# Editing a minibinder against a Streptomyces winged helix-turn-helix regulator

The target is a winged helix-turn-helix transcriptional regulator from Streptomyces, and the sequence used may be one domain of it.

Target sequence: MIDLERLHLDLMWLETALWNTLDTRLRAECDLPITWFLVMRFLVRHPGSRIHDTAQEFGITTGGTSKVVDRIEAAGYCRRRPHPHDRRSAIVELTPDGQDLVSRAVEVCEAELRRQVGSEATDQSLERFAATLGTLRAALSPGGRQASIERGPGAGALDPGE

The site is mostly helical and mixes hydrophobic patches with charged side chains. A 78-residue minibinder meets it with two helices joined by a loop.

Starting design: MKKTAEQLEKELYKAMGHDGMINQGLLKMLSNNDQMSGEEFDRQIDMYSALQKESWKEIQKIFKEWEEAEAAEAAAAQ

Co-folded model of the target and the binder:
């Protein structure tokens, strides 16, 4: 009975809507393209990351990631330093200005996400939706092991009565 | 005359596919920019953002028409 083609269309629509809405808000409020924000947020969450680690996270090349990092660095939001055990590797870290920018941008994004979905859904319904998404993501991931490591015991559980 | 909900759903899939091609273009640019100047890179980021916003406007237009068609067909079925 469930229409999986319609589900896929709705997920595509929702992702497209959120991407464009957040990019618009970030550019207006923070002068920050969403593509830069995503890289900078990764760096906040993974201190000591190399360019290679960032490239793997976003599914792009090391060379392409280096260009994004160059532009963020030119704006004063991050810097490179040599890896302490491999001088050919660079560690990328946010500057204090970059940390402050990410903090503001996270607040802008959270406020906009709450505004877009909070009027249409309860926290309980969003938690159930997030749990279902997590289960689907784990099932579609190669091996599936990264999702279980990051979630903790109950985070990915579906409705037990189903 | 007026398009059916089924016709508009097909148009919506086509528009979403086009949006996916724009997004793949951005990923390819992000993976292949070693020879690009910083100024050209910034222009490319802005160009893809503009393409994404134009695509989103078209998707919203079709989606609104689709919702209206579904509501009209549901009312007629009562």
């Amino acid at each position: 009975m469930i229409d999986l083609e319609r589900l896929h269309l709705d997920l595509m629509w929702l992702e497209t809507a959120l991407w464009n809405t957040l990019d618009t808000r970030l550019r207006a409020e923070c002068d920050l393209p969403i593509t830069w924000f995503l890289v900078m947020r990764f760096l906040v969450r993974h201190p000591g990351s190399r360019i290679h680690d960032t490239a793997q996270e976003f599914g792009i090349t090391t060379g392409g990631t280096s260009k994004v990092v160059d532009r963020i660095e030119a704006a004063g939001y991050c810097r490179r330093r040599p890896h302490p055990h491999d001088r050919r590797s660079a560690i990328v870290e946010l500057t204090p200005d970059g940390q402050d920018l990410v903090s503001r941008a996270v607040e802008v994004c959270e406020a906009e996400l709450r505004r877009q979905v909070g009027s249409e859904a309860t926290d309980q319904s969003l938690e159930r939706f997030a749990a279902t998404l997590g289960t689907l993501r784990a099932a579609l991931s190669p091996g599936g092991r990264q999702a279980s490591i990051e979630r903790g015991p109950g985070a990915g559980a579906l409705d037990p009565g189903e | 005359m007026k398009k059916t909900a089924e016709q508009l759903e097909k148009e919506l899939y086509k528009a979403m596919g086009h949006d996916g091609m724009i997004n793949q273009g951005l990923l390819k640019m992000l993976s292949n920019n070693d020879q690009m100047s910083g100024e050209e890179f910034d222009r490319q980021i802005d160009m893809y953002s503009a393409l994404q916003k134009e695509s989103w406007k078209e998707i919203q237009k079709i989606f609104k028409e689709w919702e209206e068609a579904e509501a009209a067909e549901a009312a007629a079925a009562q």

The binder's first helix runs from target L9 and M12 to the target loop at I60 and T61. The binder's loop lies against target K67, and its second helix returns past target R71, R27, D23, W19, W13 and R6. Below, target residues are always labelled as such, and all others belong to the binder.

All structures and binding outcomes here are computed, not measured.

## F to W at position 63

On a quick pass, F to W at position 63 seems neutral for predicted binding. In the second helix, F63 rests against target W13. The larger tryptophan also reaches target L9, but elsewhere S31 loses its backbone hydrogen bond to target T61 and I45 leaves target P33. These changes may cancel out. The starting sequence remains the working design.

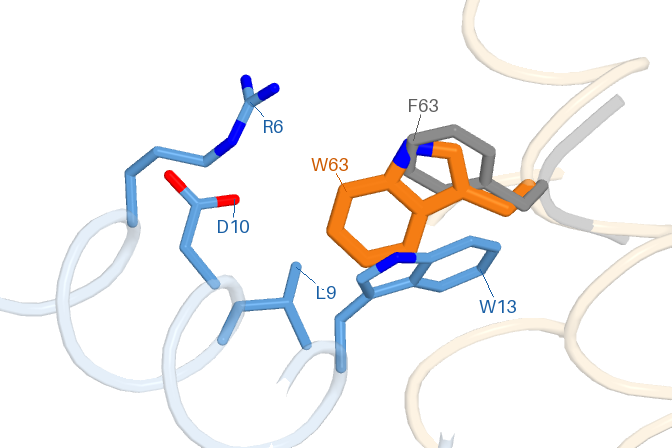
F to W at position 63, with the old side chain in gray, the new one in orange, and target R6, L9, D10 and W13 in blue. Only one of the repeated predictions is pictured each time, with dashes for its possible hydrogen bonds; the description keeps to bonds found in a majority of the models.

## M to F at position 16

Introducing M to F at position 16 is predicted to raise binding greatly. M16, in the first helix, touches target L9 and M12. Phenylalanine keeps both and adds target W13. A flat, rigid ring plausibly fills this hydrophobic patch better than a flexible chain, enough to outweigh the hydrogen bonds lost from Y13 to target E5 and from D19 to target T16. This mutant becomes the working design.

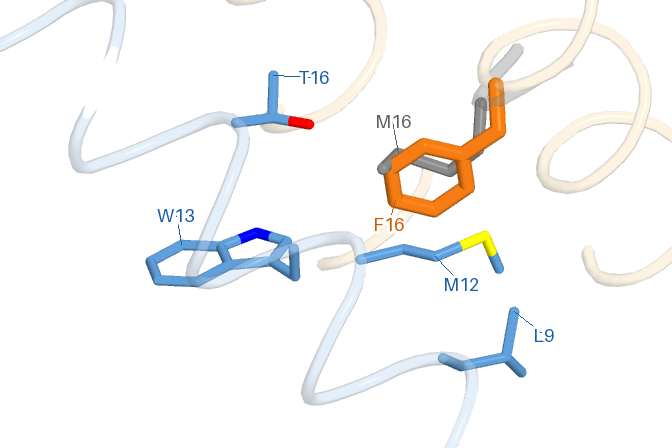
M to F at position 16, with target L9, M12, W13 and T16.

## N to A at position 33

Against the working design, the mutant with N to A at position 33 wins on predicted affinity. Both residues lie against target K67, so that contact does not need the amide. The new contact comes next door, where D34 settles against target G63. The smaller side chain may let the binder's loop sit more closely. The edit is carried forward.

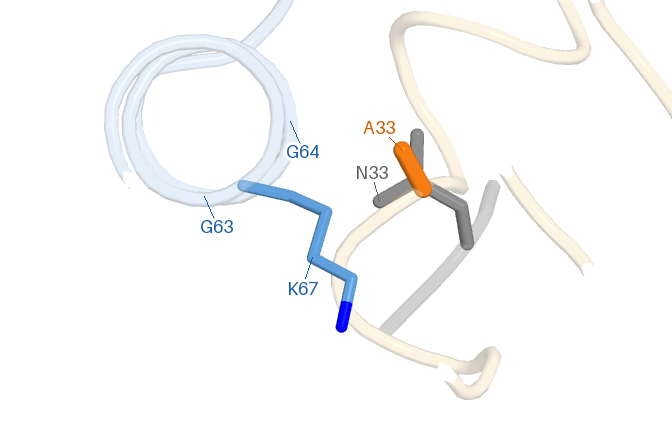
N to A at position 33, with target G63, G64 and K67.

## F to D at position 16

Compared with the working design, the binder carrying F to D at position 16 shows a large loss of predicted affinity. Aspartate retains target M12 but gives up target L9 and W13, and Y13 also leaves target M12. A short, charged group probably pays to shed water here while covering little of the hydrophobic patch. F16 stays.

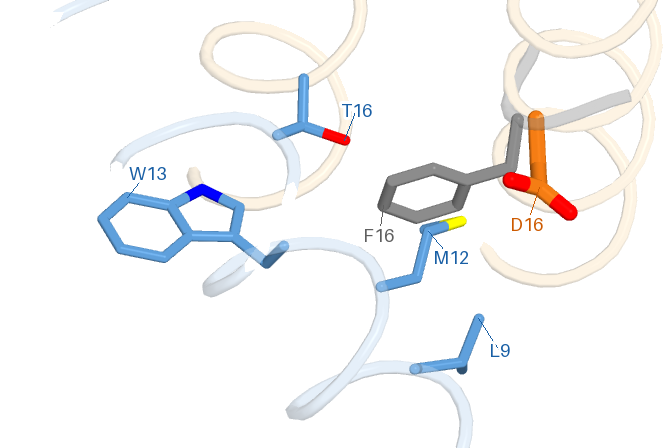
F to D at position 16, with target L9, M12, W13 and T16.

## L to A at position 30 and D to Y at position 46

The mutant with L to A at position 30 and D to Y at position 46 is expected to bind far worse. In the working design, L30 leans on target I60 and D46 forms a salt bridge with target R27. The mutant cannot be placed reliably on the target, so its contacts are unknown. Trimming the hydrophobic side chain or removing the charge could each be responsible, and neither edit is kept.

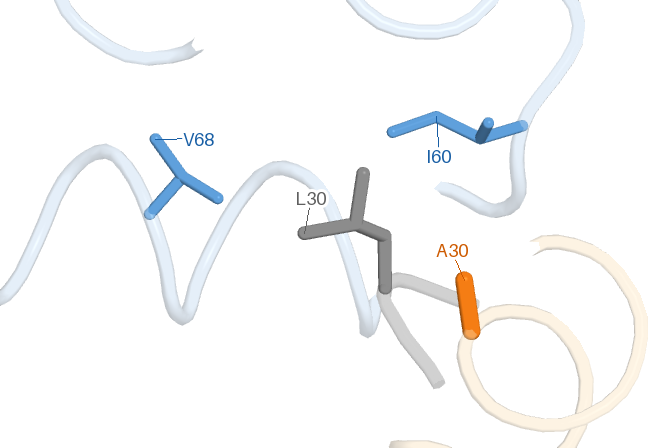
L to A at position 30, with target I60 and V68.

## D to S at position 34 and D to P at position 46

Combining D to S at position 34 with D to P at position 46 produces much looser predicted binding than the working design. The original aspartates meet target G63 and R27, respectively, and no dependable complex emerges for the mutant. Proline cannot form the salt bridge and tends to disrupt helices, which makes it a reasonable suspect, though the serine may contribute. Both edits are dropped.

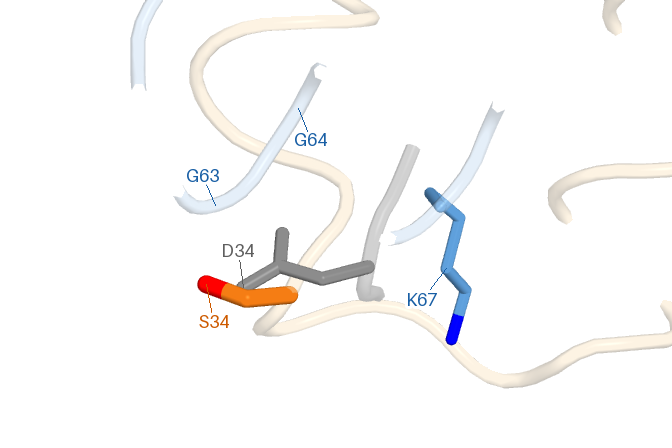
D to S at position 34, with target G63, G64 and K67.

## S to M at position 31

At first look, S to M at position 31 seems to hurt predicted binding badly. Near the end of the first helix, S31 hydrogen-bonds to target T61 through its own backbone, while its hydroxyl bonds to that residue's backbone. Methionine keeps the former bond and still touches target T61, but it has no hydroxyl. Nonpolar contact appears to be a poor substitute for that short polar link, and S31 stays.

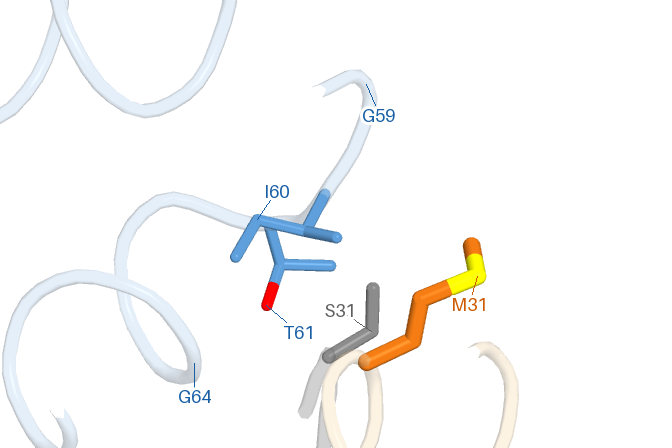
S to M at position 31, with target G59, I60, T61 and G64.

## S to K at position 31 and G to Y at position 38

Introducing S to K at position 31 with G to Y at position 38 is predicted to lower binding sharply. Lysine retains only the bond from its own backbone to target T61. In the second helix, where G38 only grazes the target, tyrosine lies against target K67, D70 and R71 and hydrogen-bonds to target D70. These added contacts do not rescue the mutant, although the tyrosine's separate effect is unknown. Neither edit is kept.

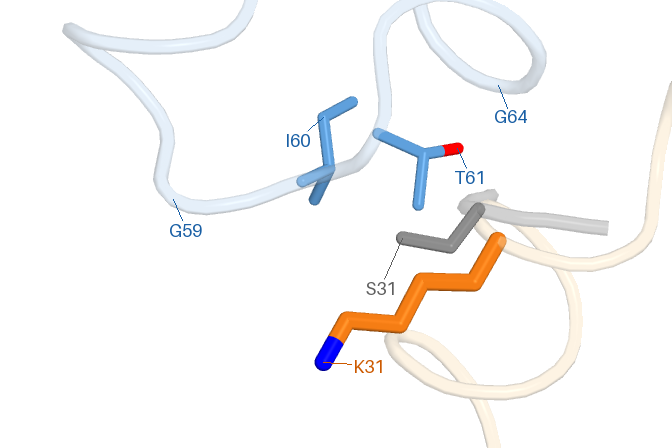
S to K at position 31, with target G59, I60, T61 and G64.

## K to H at position 53

Against the working design, the mutant with K to H at position 53 ties on predicted affinity. K53, in the second helix, touches target T24 and forms a salt bridge with target D23, but it also sits near the positive target R27. Histidine instead makes a backbone hydrogen bond to target N20, and S49 gains a bond to target R27. Losing an attraction along with a repulsion may leave the balance even. K53 stays.

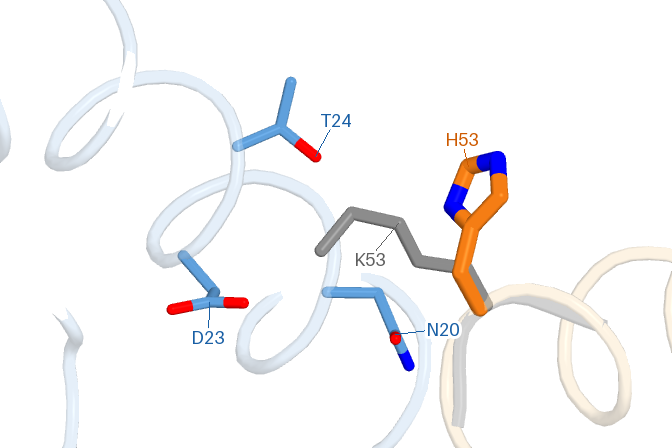
K to H at position 53, with target N20, D23 and T24.

## W to Y at position 56

Relative to the working design, the binder carrying W to Y at position 56 shows a loss of computed affinity. From the second helix, W56 spans target W13, T16, A17 and N20. Tyrosine covers all of these except target W13, which suggests that the reach of the double ring matters. W56 is retained.

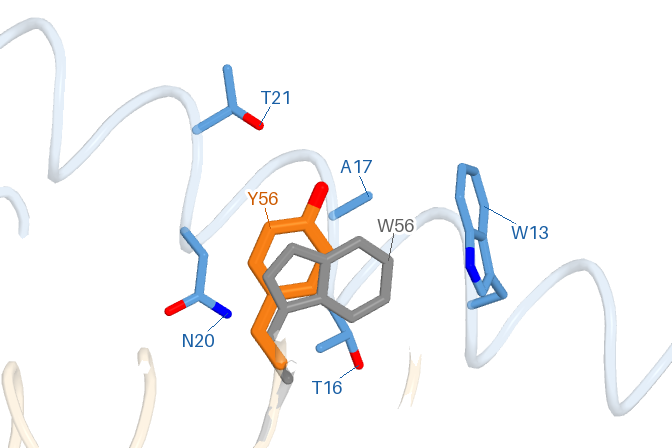
W to Y at position 56, with target W13, T16, A17 and N20.

## F to W at position 41

The mutant with F to W at position 41 binds far worse, according to the prediction. Early in the second helix, F41 contacts target K67, V68 and R71. Tryptophan keeps these and adds target W36, yet S31 loses its bond to the backbone of target T61. The extra bulk may shift the binder enough to disturb that link, so a local gain could carry a cost elsewhere. The edit is set aside.

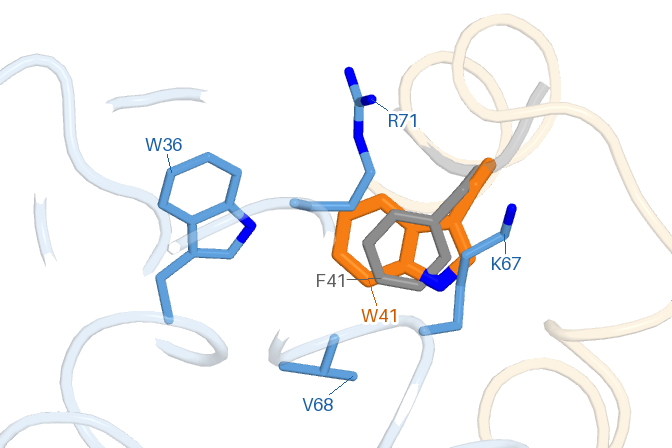
F to W at position 41, with target W36, K67, V68 and R71.

## F to M at position 16 and Q to S at position 52

Pairing F to M at position 16 with Q to S at position 52 produces much looser modelled binding than the working design. The edits remove the ring that covers target L9, M12 and W13 and shorten the glutamine that touches and hydrogen-bonds to target W19. The mutant's placement is too uncertain to read. Methionine has already fared much worse than phenylalanine here, so the serine's share is unclear. Neither edit is kept.

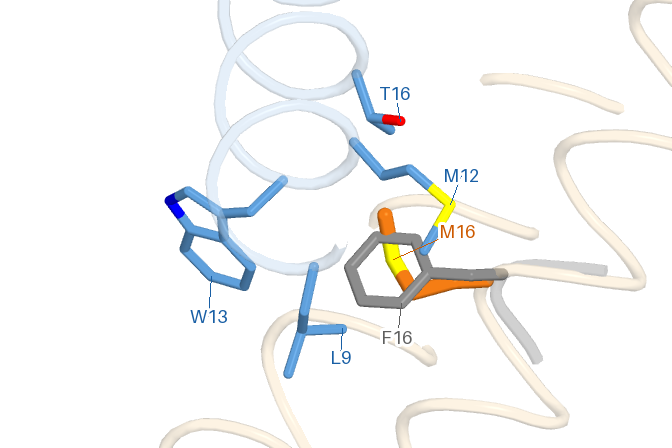
F to M at position 16, with target L9, M12, W13 and T16.

## E to N at position 9

A quick check of E to N at position 9 suggests little change in predicted binding. E9, in the first helix, touches target L9 and sits near the similarly negative target E5. Asparagine replaces these contacts with a hydrogen bond to target E5. Y13 also bonds to target E5 but leaves target M12, perhaps offsetting any benefit. The working design keeps E9.

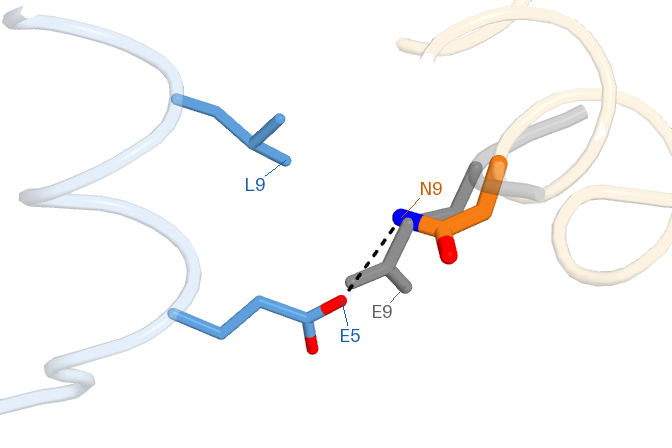
E to N at position 9, with target E5 and L9.

## S to A at position 31 and D to G at position 34

Introducing S to A at position 31 with D to G at position 34 is expected to lower binding. Alanine loses the hydrogen bonds to target T61 and scarcely reaches it. Glycine gives up target G63 and only brushes target K67. Both edits thin the contacts around the binder's loop, so either could explain the decline. Both are dropped.

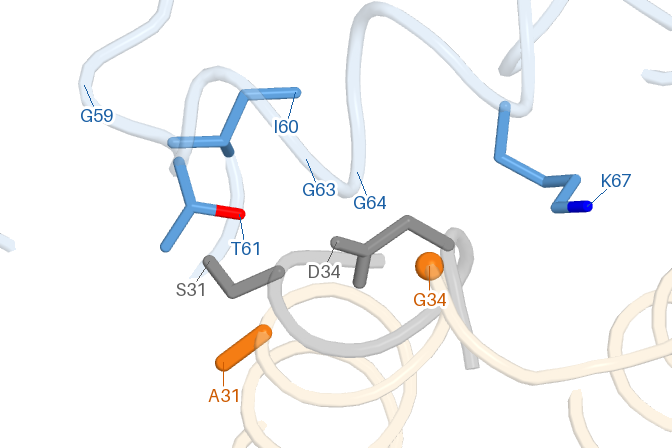
S to A at position 31 and D to G at position 34, with target I60, T61, G63 and K67.

## L to M at position 27 and S to M at position 31

Against the working design, the mutant with L to M at position 27 and S to M at position 31 loses heavily on predicted affinity. In the first helix, L27 only skims target F58 and I60, whereas M27 rests against target I60. M31 touches target T61 without any hydrogen bond to it. Since M31 alone also fares far worse, it is the likelier cause. The working design is unchanged.

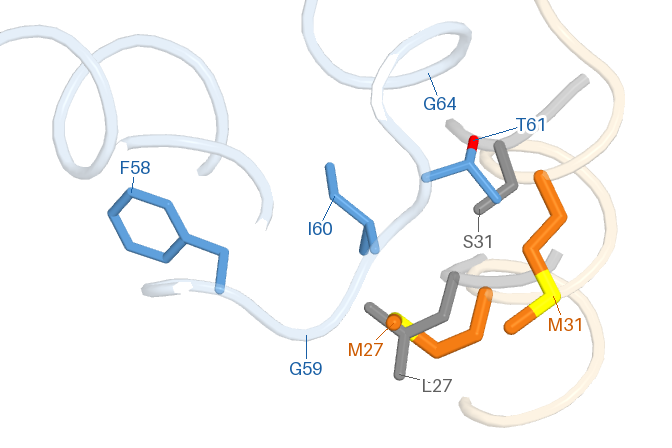
L to M at position 27 and S to M at position 31, with target F58, I60 and T61.

## D to L at position 34

In comparison to the working design, the binder carrying D to L at position 34 shows a steep drop in predicted affinity. D34 lies against target G63, but the mutant yields no trustworthy arrangement, so new contacts cannot explain the result. A branched hydrophobic side chain may suit the shape or water exposure of this loop poorly. D34 stays.

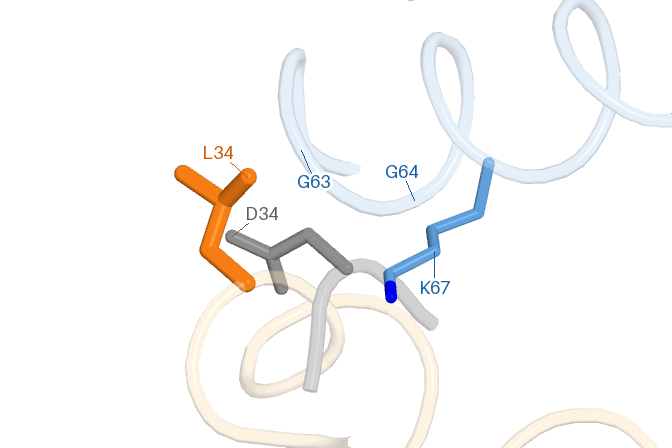
D to L at position 34, with target G63, G64 and K67.

## F to V at position 41 and F to W at position 63

The mutant with F to V at position 41 and F to W at position 63 is predicted to bind better. Valine keeps target K67 and releases target V68 and R71, while W63 adds target L9 to its contact with target W13. Elsewhere, L27 now rests on target I60 and the backbone of G38 hydrogen-bonds to target R71.

Less bulk at position 41 may let this end of the binder settle closer, which would also fit the poor result with tryptophan there. Still, valine is not tested alone, and the tie for W63 comes from a different background, so the credit belongs to the pair. Both edits enter the working design.

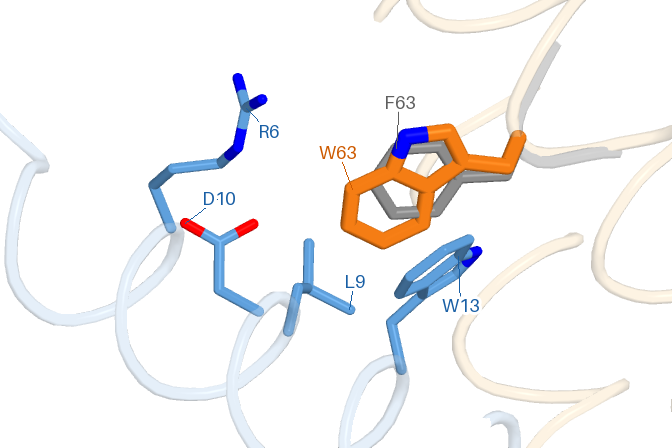
F to W at position 63, with target R6, L9, D10 and W13.

## W to I at position 56

Changing W to I at position 56 produces far looser predicted binding than the working design. Like tyrosine, isoleucine holds target T16, A17 and N20 but misses target W13. D19 gains a hydrogen bond to target T16, while Y13 leaves target M12 and K53 loses a backbone bond to target N20. Both replacements point to a need for tryptophan's broad surface, and W56 stays.

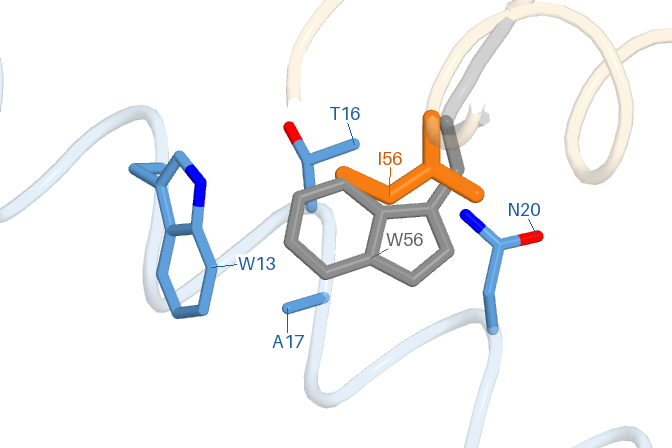
W to I at position 56, with target W13, T16, A17 and N20.

## E to M at position 9

On a quick pass, E to M at position 9 seems to leave predicted binding about the same. Methionine removes the like-charge pairing and lies against target E5 and L9. However, E70 loses its salt bridge with target R6, and K53 its backbone bond to target N20. As with asparagine, relieving the repulsion brings no clear net benefit, and the edit is not kept.

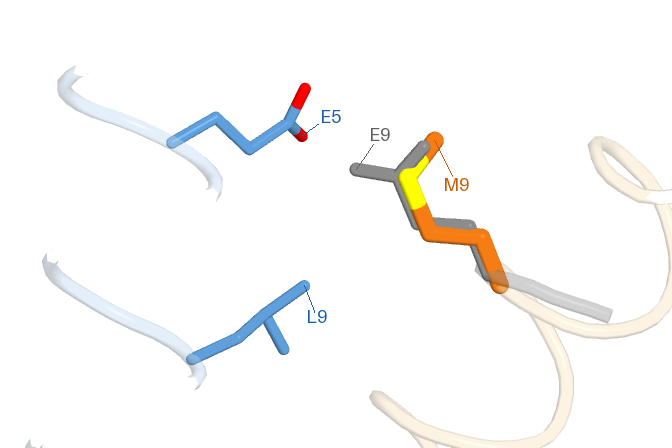
E to M at position 9, with target E5 and L9.

## The resulting design

The best design overall carries M to F at position 16, N to A at position 33, F to V at position 41 and F to W at position 63. It is predicted to bind far better than the start, and its interface is modelled with confidence.

Final design: MKKTAEQLEKELYKAFGHDGMINQGLLKMLSNADQMSGEEVDRQIDMYSALQKESWKEIQKIWKEWEEAEAAEAAAAQ

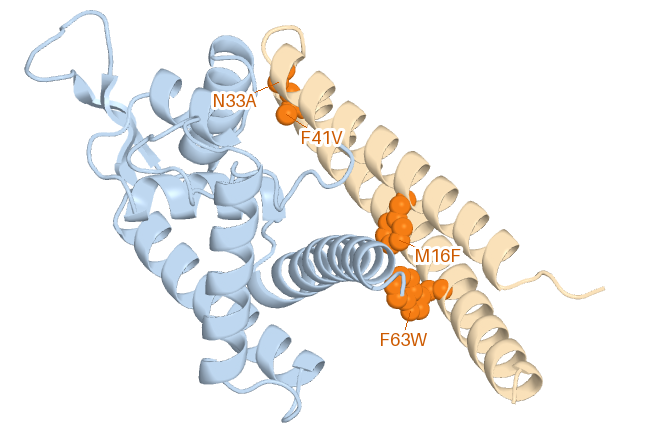
The whole final complex, with the target in pale blue, the binder in pale orange and the side chains that differ from the start as orange spheres.

## What this target wants from a binder

The predictions favor broad aromatic side chains around target W13, especially phenylalanine at position 16 and tryptophan at position 56. Position 63 accepts either ring. Near target T61, G63 and K67, they favor compact residues: serine at 31 for its hydrogen bonding, alanine at 33, aspartate at 34 and, when paired with W63, valine at 41.

L30 on target I60, D46 opposite target R27 and Q52 on target W19 look worth preserving, though the evidence comes only from paired edits. Positions 9 and 53 tolerate the replacements tried.

The predictions argue against aspartate or methionine at 16, smaller side chains at 56, tryptophan at 41, leucine at 34 and giving up the serine hydroxyl at 31. Added bulk is best avoided wherever it disturbs the hydrogen bonds to target T61.